# Design review: a nanobody against a YdhG-like domain

The target is a YdhG-like domain-containing protein from Actinomycetes.

Target sequence: MATVDEFLDSLSPREHRAKLEEILNWVARTWPEMELVVKWNQPMFLHHGTFIIGFSAFPKNIAVAPEPALIDRMRGDIEASGYTTTQRLFRIGWTDPIDYSLLTRIIETQISEKATVTTLWRP

Starting nanobody, numbered sequentially rather than by an antibody scheme: QLQLVESGGGLVQAGGSLRLSCTASGSTYKMGWFRQGPGKEREFVAVIRWSDGRAYYVDSVKGRFTISRDNAKNTLYLQMNSLKSEDTAVYYCAAQKTFYSPFNYWGKGTRVTVSS

Modelled complex:
Amino acid sequence: MATVDEFLDSLSPREHRAKLEEILNWVARTWPEMELVVKWNQPMFLHHGTFIIGFSAFPKNIAVAPEPALIDRMRGDIEASGYTTTQRLFRIGWTDPIDYSLLTRIIETQISEKATVTTLWRP
Amino acid sequence: QLQLVESGGGLVQAGGSLRLSCTASGSTYKMGWFRQGPGKEREFVAVIRWSDGRAYYVDSVKGRFTISRDNAKNTLYLQMNSLKSEDTAVYYCAAQKTFYSPFNYWGKGTRVTVSS
């Protein structure tokens, strides 16, 4: 998977492709300063080289990965939006509404906390 | 409806400077500049968060361009220094009205031509 289009084209059915494309486009248009890349078979957004948030597709859901430390701090908020969590990710079901306010809080928190981070991951 | 009006484009020699302005008709969360060069897709240039003035730039303009705002005039600026021929483009002002919305408001654009 070398490109975002190649990643999206790998998704089946068409509804899954459309939903994940909606989220990726919304993030890209809302934070044009971030770079969207595909690594390890998943799209991820970087802010000046550091990882902010990643997305992947499973048969029953989109998995959203904003790093374990953020999940730990925001688990209550994430679950209040109707999404289940693990230690490393949370799940947006393919028929669940997308909570754009939650995603904004997560992304802005990651950008702020990692403002001086120059490595891909949190130290 | 939030309206955005750009000005300040023109013809300038390489190495020169220009300042673009954009007046907004209402409040915004973030405002920014995008540009579209001949035969190219529109690309991000710079963005500023209105509340605190925090700014981010595409790498190709860092150190040459400065985005700023004037709250009293509801006006966004782009100071462009050390201009290069690759900076030739139509420059668009764009805005987000709320913290969770994409850049949905766009000006008509102002043309910048950098000659050698």

Structures and binding changes are computed, not measured, and reflect how a structure prediction model rates each variant's interface.

## Round 1: Q96->R

The binder mutation Q96->R is predicted to improve binding, and the variant becomes the incumbent. Arginine keeps glutamine's hydrogen bond to the backbone of target T30, packs against that residue and forms a salt bridge with target E108. Its length and charge probably let it link the two helices that carry these residues.

Nearby binder contacts shift too. Y29 and K30 engage target E108 while R49 releases it, and the hydrogen bonds from K30 to target T30 and from Y100 to target W26 disappear.

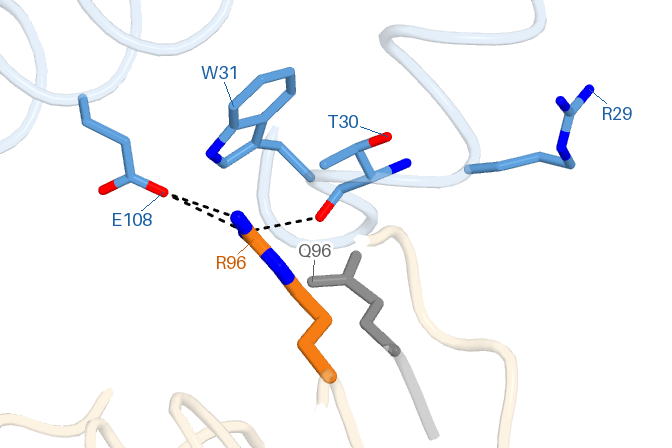
Q96->R beside target R29, T30, W31 and E108, with the old side chain gray, the new one orange and target residues blue. In every panel, a dashed line is a polar contact in that particular model; the text goes by what most predictions agree on, which may be fewer bonds.

## Round 2: Y56->Q

Y56->Q is predicted to impair binding severely, so the incumbent stays. The binder's tyrosine rests against H48 in a target loop, whereas the glutamine variant cannot be placed reliably on the target. A flexible amide is probably a poor substitute for a broad ring against histidine.

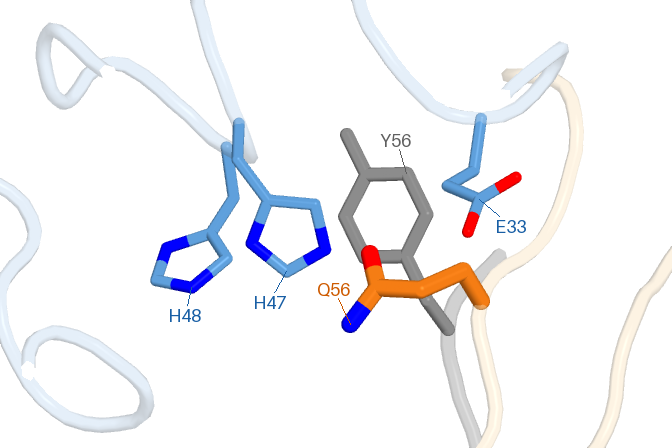
Y56->Q with target E33, H47 and H48.

## Round 3: Y29->K

For Y29->K, the predicted effect is strongly negative, and tyrosine is retained. Binder Y29 both hydrogen bonds to target E108 and packs against it. Lysine might seem a natural partner for glutamate, yet no convincing complex emerges, suggesting that charge cannot replace the ring and hydroxyl.

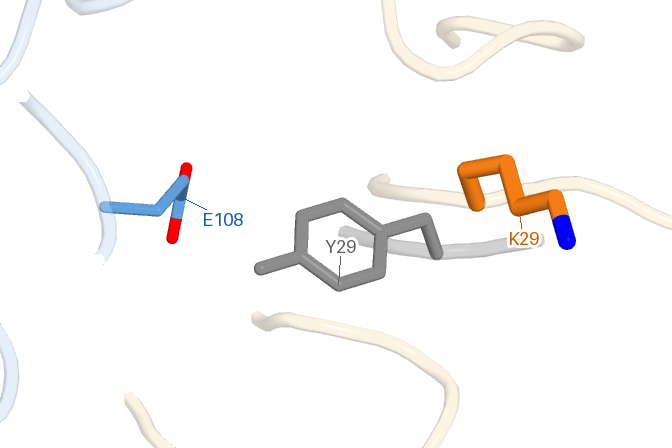
Y29->K with target E108.

## Round 4: Y29->I

Y29->I is predicted to weaken binding sharply and is dropped. Isoleucine offers a hydrophobic surface but cannot hydrogen bond to target E108, and the binder's placement becomes uncertain. Together with round 3, this suggests that the position needs tyrosine's combination of shape and polarity.

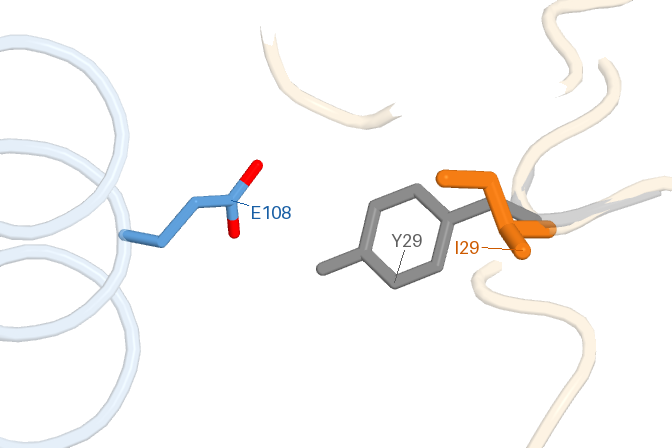
Y29->I laid onto the earlier design's pose, with target E108.

## Round 5: F99->L

F99->L is predicted to impair binding, leaving the incumbent in place. Binder F99 lies along a target helix, touching T104, R105 and E108. Leucine keeps only the E108 contact, so the smaller side chain appears unable to span the neighbouring turns.

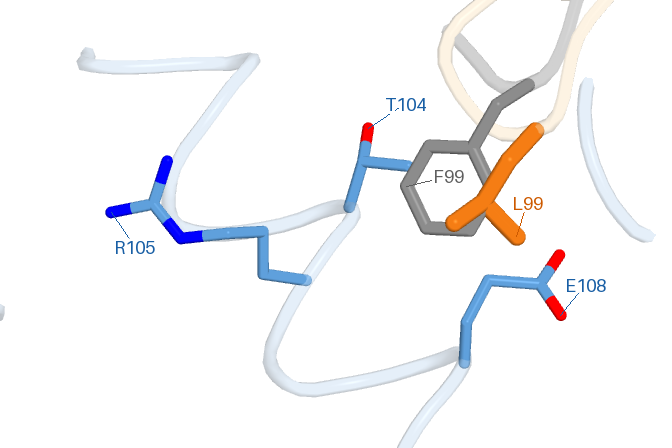
F99->L with target T104, R105 and E108.

## Round 6: R96->Q/T98->S/Y100->I

The predicted effect of R96->Q/T98->S/Y100->I is strongly negative, and none of these mutations is kept. In the incumbent, R96 links target T30 and E108, Y100 lies against target S101 and T104, and T98 has no consistent partner. The variant has no dependable binding geometry. Losing the charge at 96 and the ring at 100 could both matter, but their effects cannot be separated.

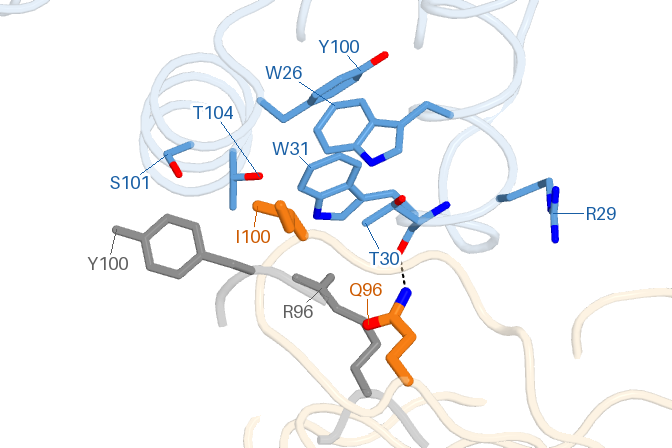
Binder Y100->I and R96->Q with target residues including W26, T30, S101 and T104.

## Round 7: R96->F

R96->F is predicted to impair binding greatly, so arginine stays. Phenylalanine is bulky, but its side chain can form neither the hydrogen bond to the target T30 backbone nor the salt bridge to target E108. The modelled complex is unreliable, which suggests that bulk alone is insufficient here.

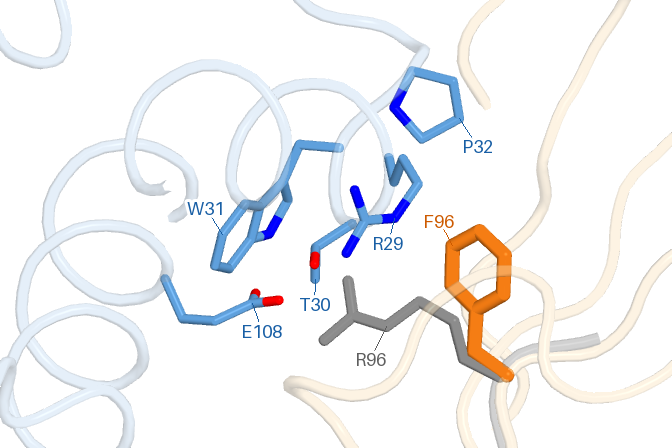
R96->F laid onto the earlier design's pose, with target R29, T30, W31, P32 and E108.

## Round 8: R49->I/F99->Y/S101->D

R49->I/F99->Y/S101->D is predicted to improve binding, and all three mutations enter the incumbent. Binder Y99 preserves the aromatic packing against target T104, R105 and E108. Position 49 has no stable contact before or after, and binder D101, like the serine it replaces, only grazes target T30. Binder K30 loses its salt bridge to target E108. These contacts do not explain the gain, and no single mutation can take the credit.

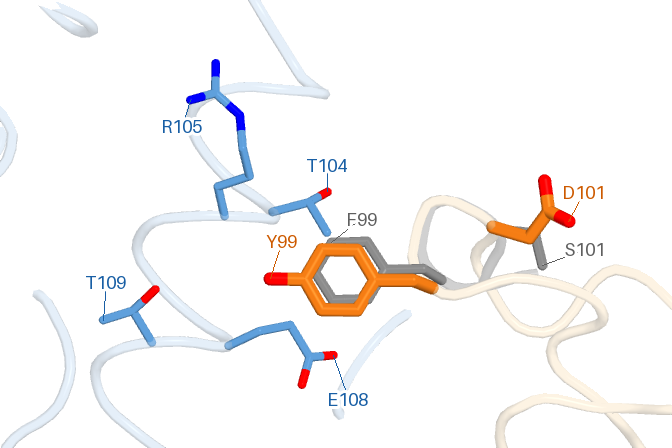
F99->Y and S101->D with target T104, R105, E108 and T109.

## Round 9: V47->R/Y100->N/F103->L

With V47->R/Y100->N/F103->L, predicted binding falls steeply, and the incumbent stands. Each mutation alters a packing contact: V47 with target E33, Y100 with target S101, T104 and R105, and F103 with target P32. Although arginine could in principle pair with E33, no credible arrangement results. Crowding at 47 or the loss of either ring may be responsible.

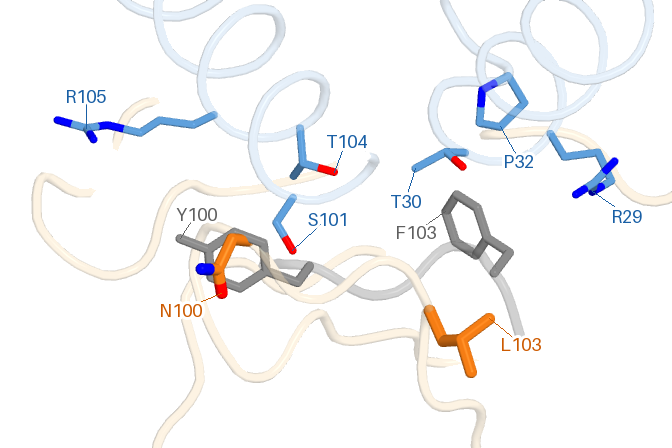
Y100->N and F103->L with target R29, T30, P32, S101, T104 and R105.

## Round 10: K30->N

K30->N has a strongly negative predicted effect and is set aside. Binder K30 forms a salt bridge with E33 in a target loop. Asparagine is shorter and neutral, and losing that charge pair plausibly explains why the variant finds no well-defined position on the target.

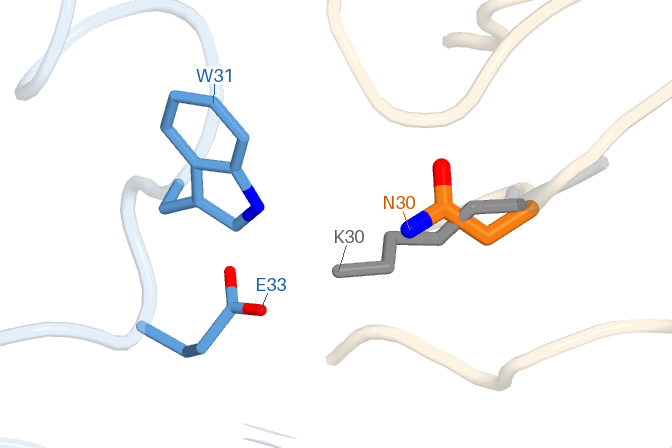
K30->N laid onto the earlier design's pose, with target W31 and E33.

## Round 11: Y100->H/P102->Q/F103->I

Y100->H/P102->Q/F103->I is predicted to impair binding severely and is not adopted. In the incumbent, Y100 covers target S101, T104 and R105, P102 meets target T30, and F103 meets target P32. The variant's contacts are too uncertain to read. Smaller side chains at 100 and 103 may reduce packing, and removing proline may loosen the binder's loop, but neither effect is isolated.

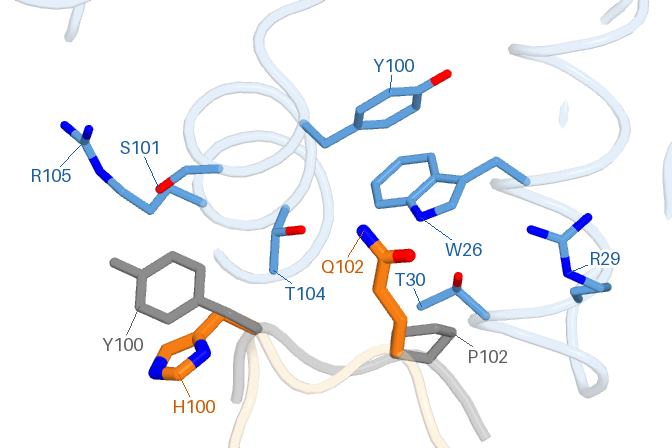
Binder P102->Q and Y100->H with target residues including R29, T30, S101, T104 and R105.

## Round 12: D101->Y

The predicted effect of D101->Y is strongly negative, so aspartate remains. Binder D101 only brushes target T30, yet with tyrosine the complex is no longer modelled with confidence. Direct contacts do not account for this, though the large ring may disturb the loop that presents binder Y99 and Y100.

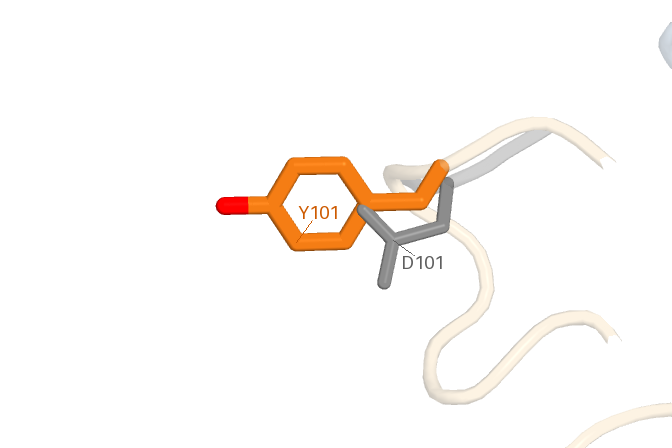
D101->Y, with no target residue close enough to be drawn.

## Round 13: N104->D

The predicted effect of N104->D is positive, and the mutation joins the incumbent. Neither asparagine nor aspartate at this binder position holds a steady contact with the target. The added charge might influence loop shape or longer-range electrostatics, but the contacts offer no explanation.

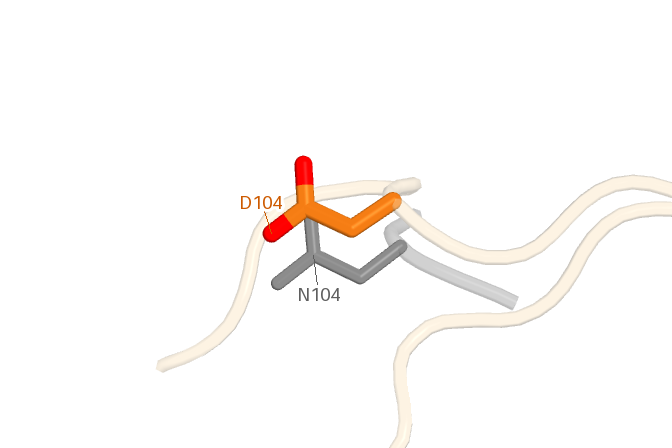
N104->D, with no target residue near enough to show.

## Round 14: R96->H

R96->H is predicted to weaken binding greatly, and the incumbent is unchanged. Histidine is shorter than arginine and mostly uncharged at neutral pH, so it probably cannot connect the target T30 backbone to target E108. No trustworthy binding mode is found.

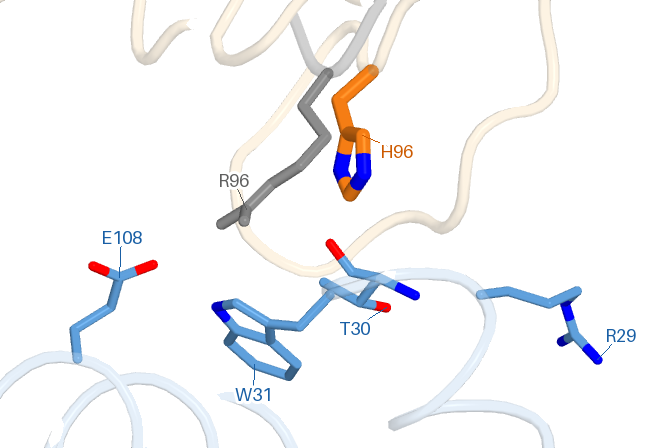
R96->H with target R29, T30, W31 and E108.

## Round 15: R96->V

R96->V brings a large predicted loss of binding and is discarded. Valine's short, nonpolar side chain can reproduce neither of arginine's polar interactions with target T30 and E108, and the binder's position is unresolved. As with glutamine, phenylalanine and histidine, the likely shortcoming is the lack of a long, positively charged side chain.

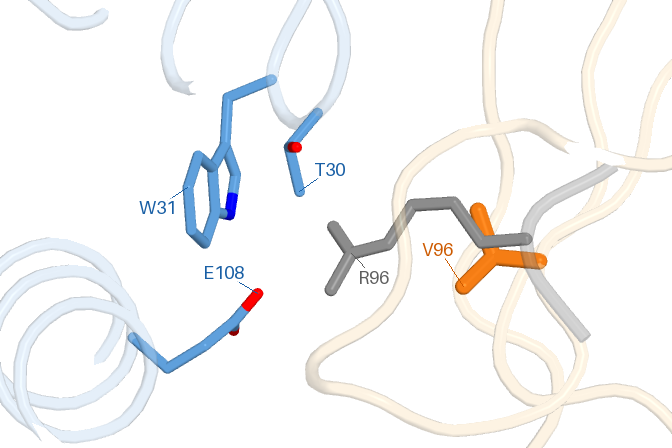
R96->V with target T30, W31 and E108.

## Round 16: K30->R

K30->R is predicted to impair binding severely, so lysine is kept. Despite conserving the charge, arginine loses the salt bridge to target E33 and makes only glancing contact with target E108. Binder F103 gains a backbone-to-backbone hydrogen bond with target R29, while binder Y100 loses contact with target R105. Alongside round 10, this suggests that pairing with E33 depends on lysine's geometry as well as its charge.

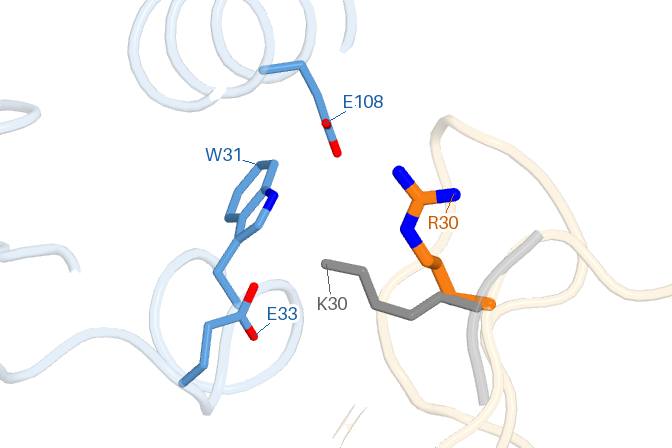
K30->R with target W31, E33 and E108.

## The resulting design

The best design is the incumbent from round 13, carrying R49->I/Q96->R/F99->Y/S101->D/N104->D. Its predicted binding is far better than that of the starting nanobody, and its interface is modelled with moderate confidence.

Final sequence: QLQLVESGGGLVQAGGSLRLSCTASGSTYKMGWFRQGPGKEREFVAVIIWSDGRAYYVDSVKGRFTISRDNAKNTLYLQMNSLKSEDTAVYYCAARKTYYDPFDYWGKGTRVTVSS

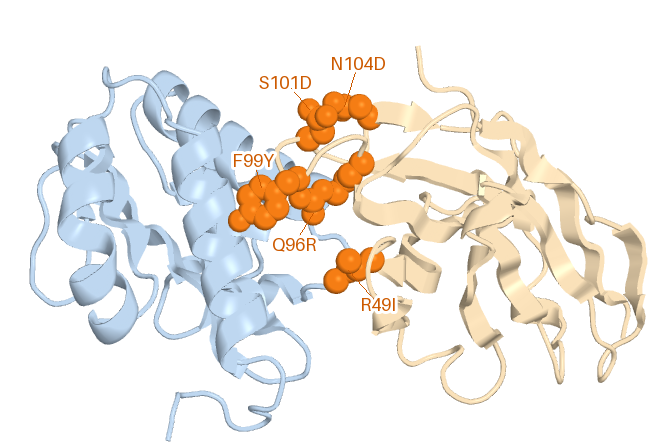
The whole final complex, with the target pale blue, the binder pale orange and side chains that differ from the start as orange spheres.

## What this target wants from a binder

The predictions favor specific partners for the target's glutamates. Binder R96 ties target E108 to the T30 backbone, binder Y29 hydrogen bonds to E108, and binder K30 pairs with target E33. Every alternative tried at these positions lowers predicted binding, even arginine for lysine.

They also favor aromatic packing: phenylalanine or tyrosine at binder position 99 along the target helix bearing T104 and E108, and tyrosine at 56 beside target E33 and H47. Binder Y100 covers the same helix, while P102 and F103 meet target R29, T30 and P32. These three appear worth keeping, although they are only changed in combinations. Binder F34, F44 and V47 complete the hydrophobic surface against target P32 and E33, but none is tested alone.

The predictions argue against replacing interface rings with smaller side chains, choosing residues by charge alone, or placing tyrosine at binder position 101. They favor aspartate at binder position 104, a reminder that residues with no steady target contact can still matter.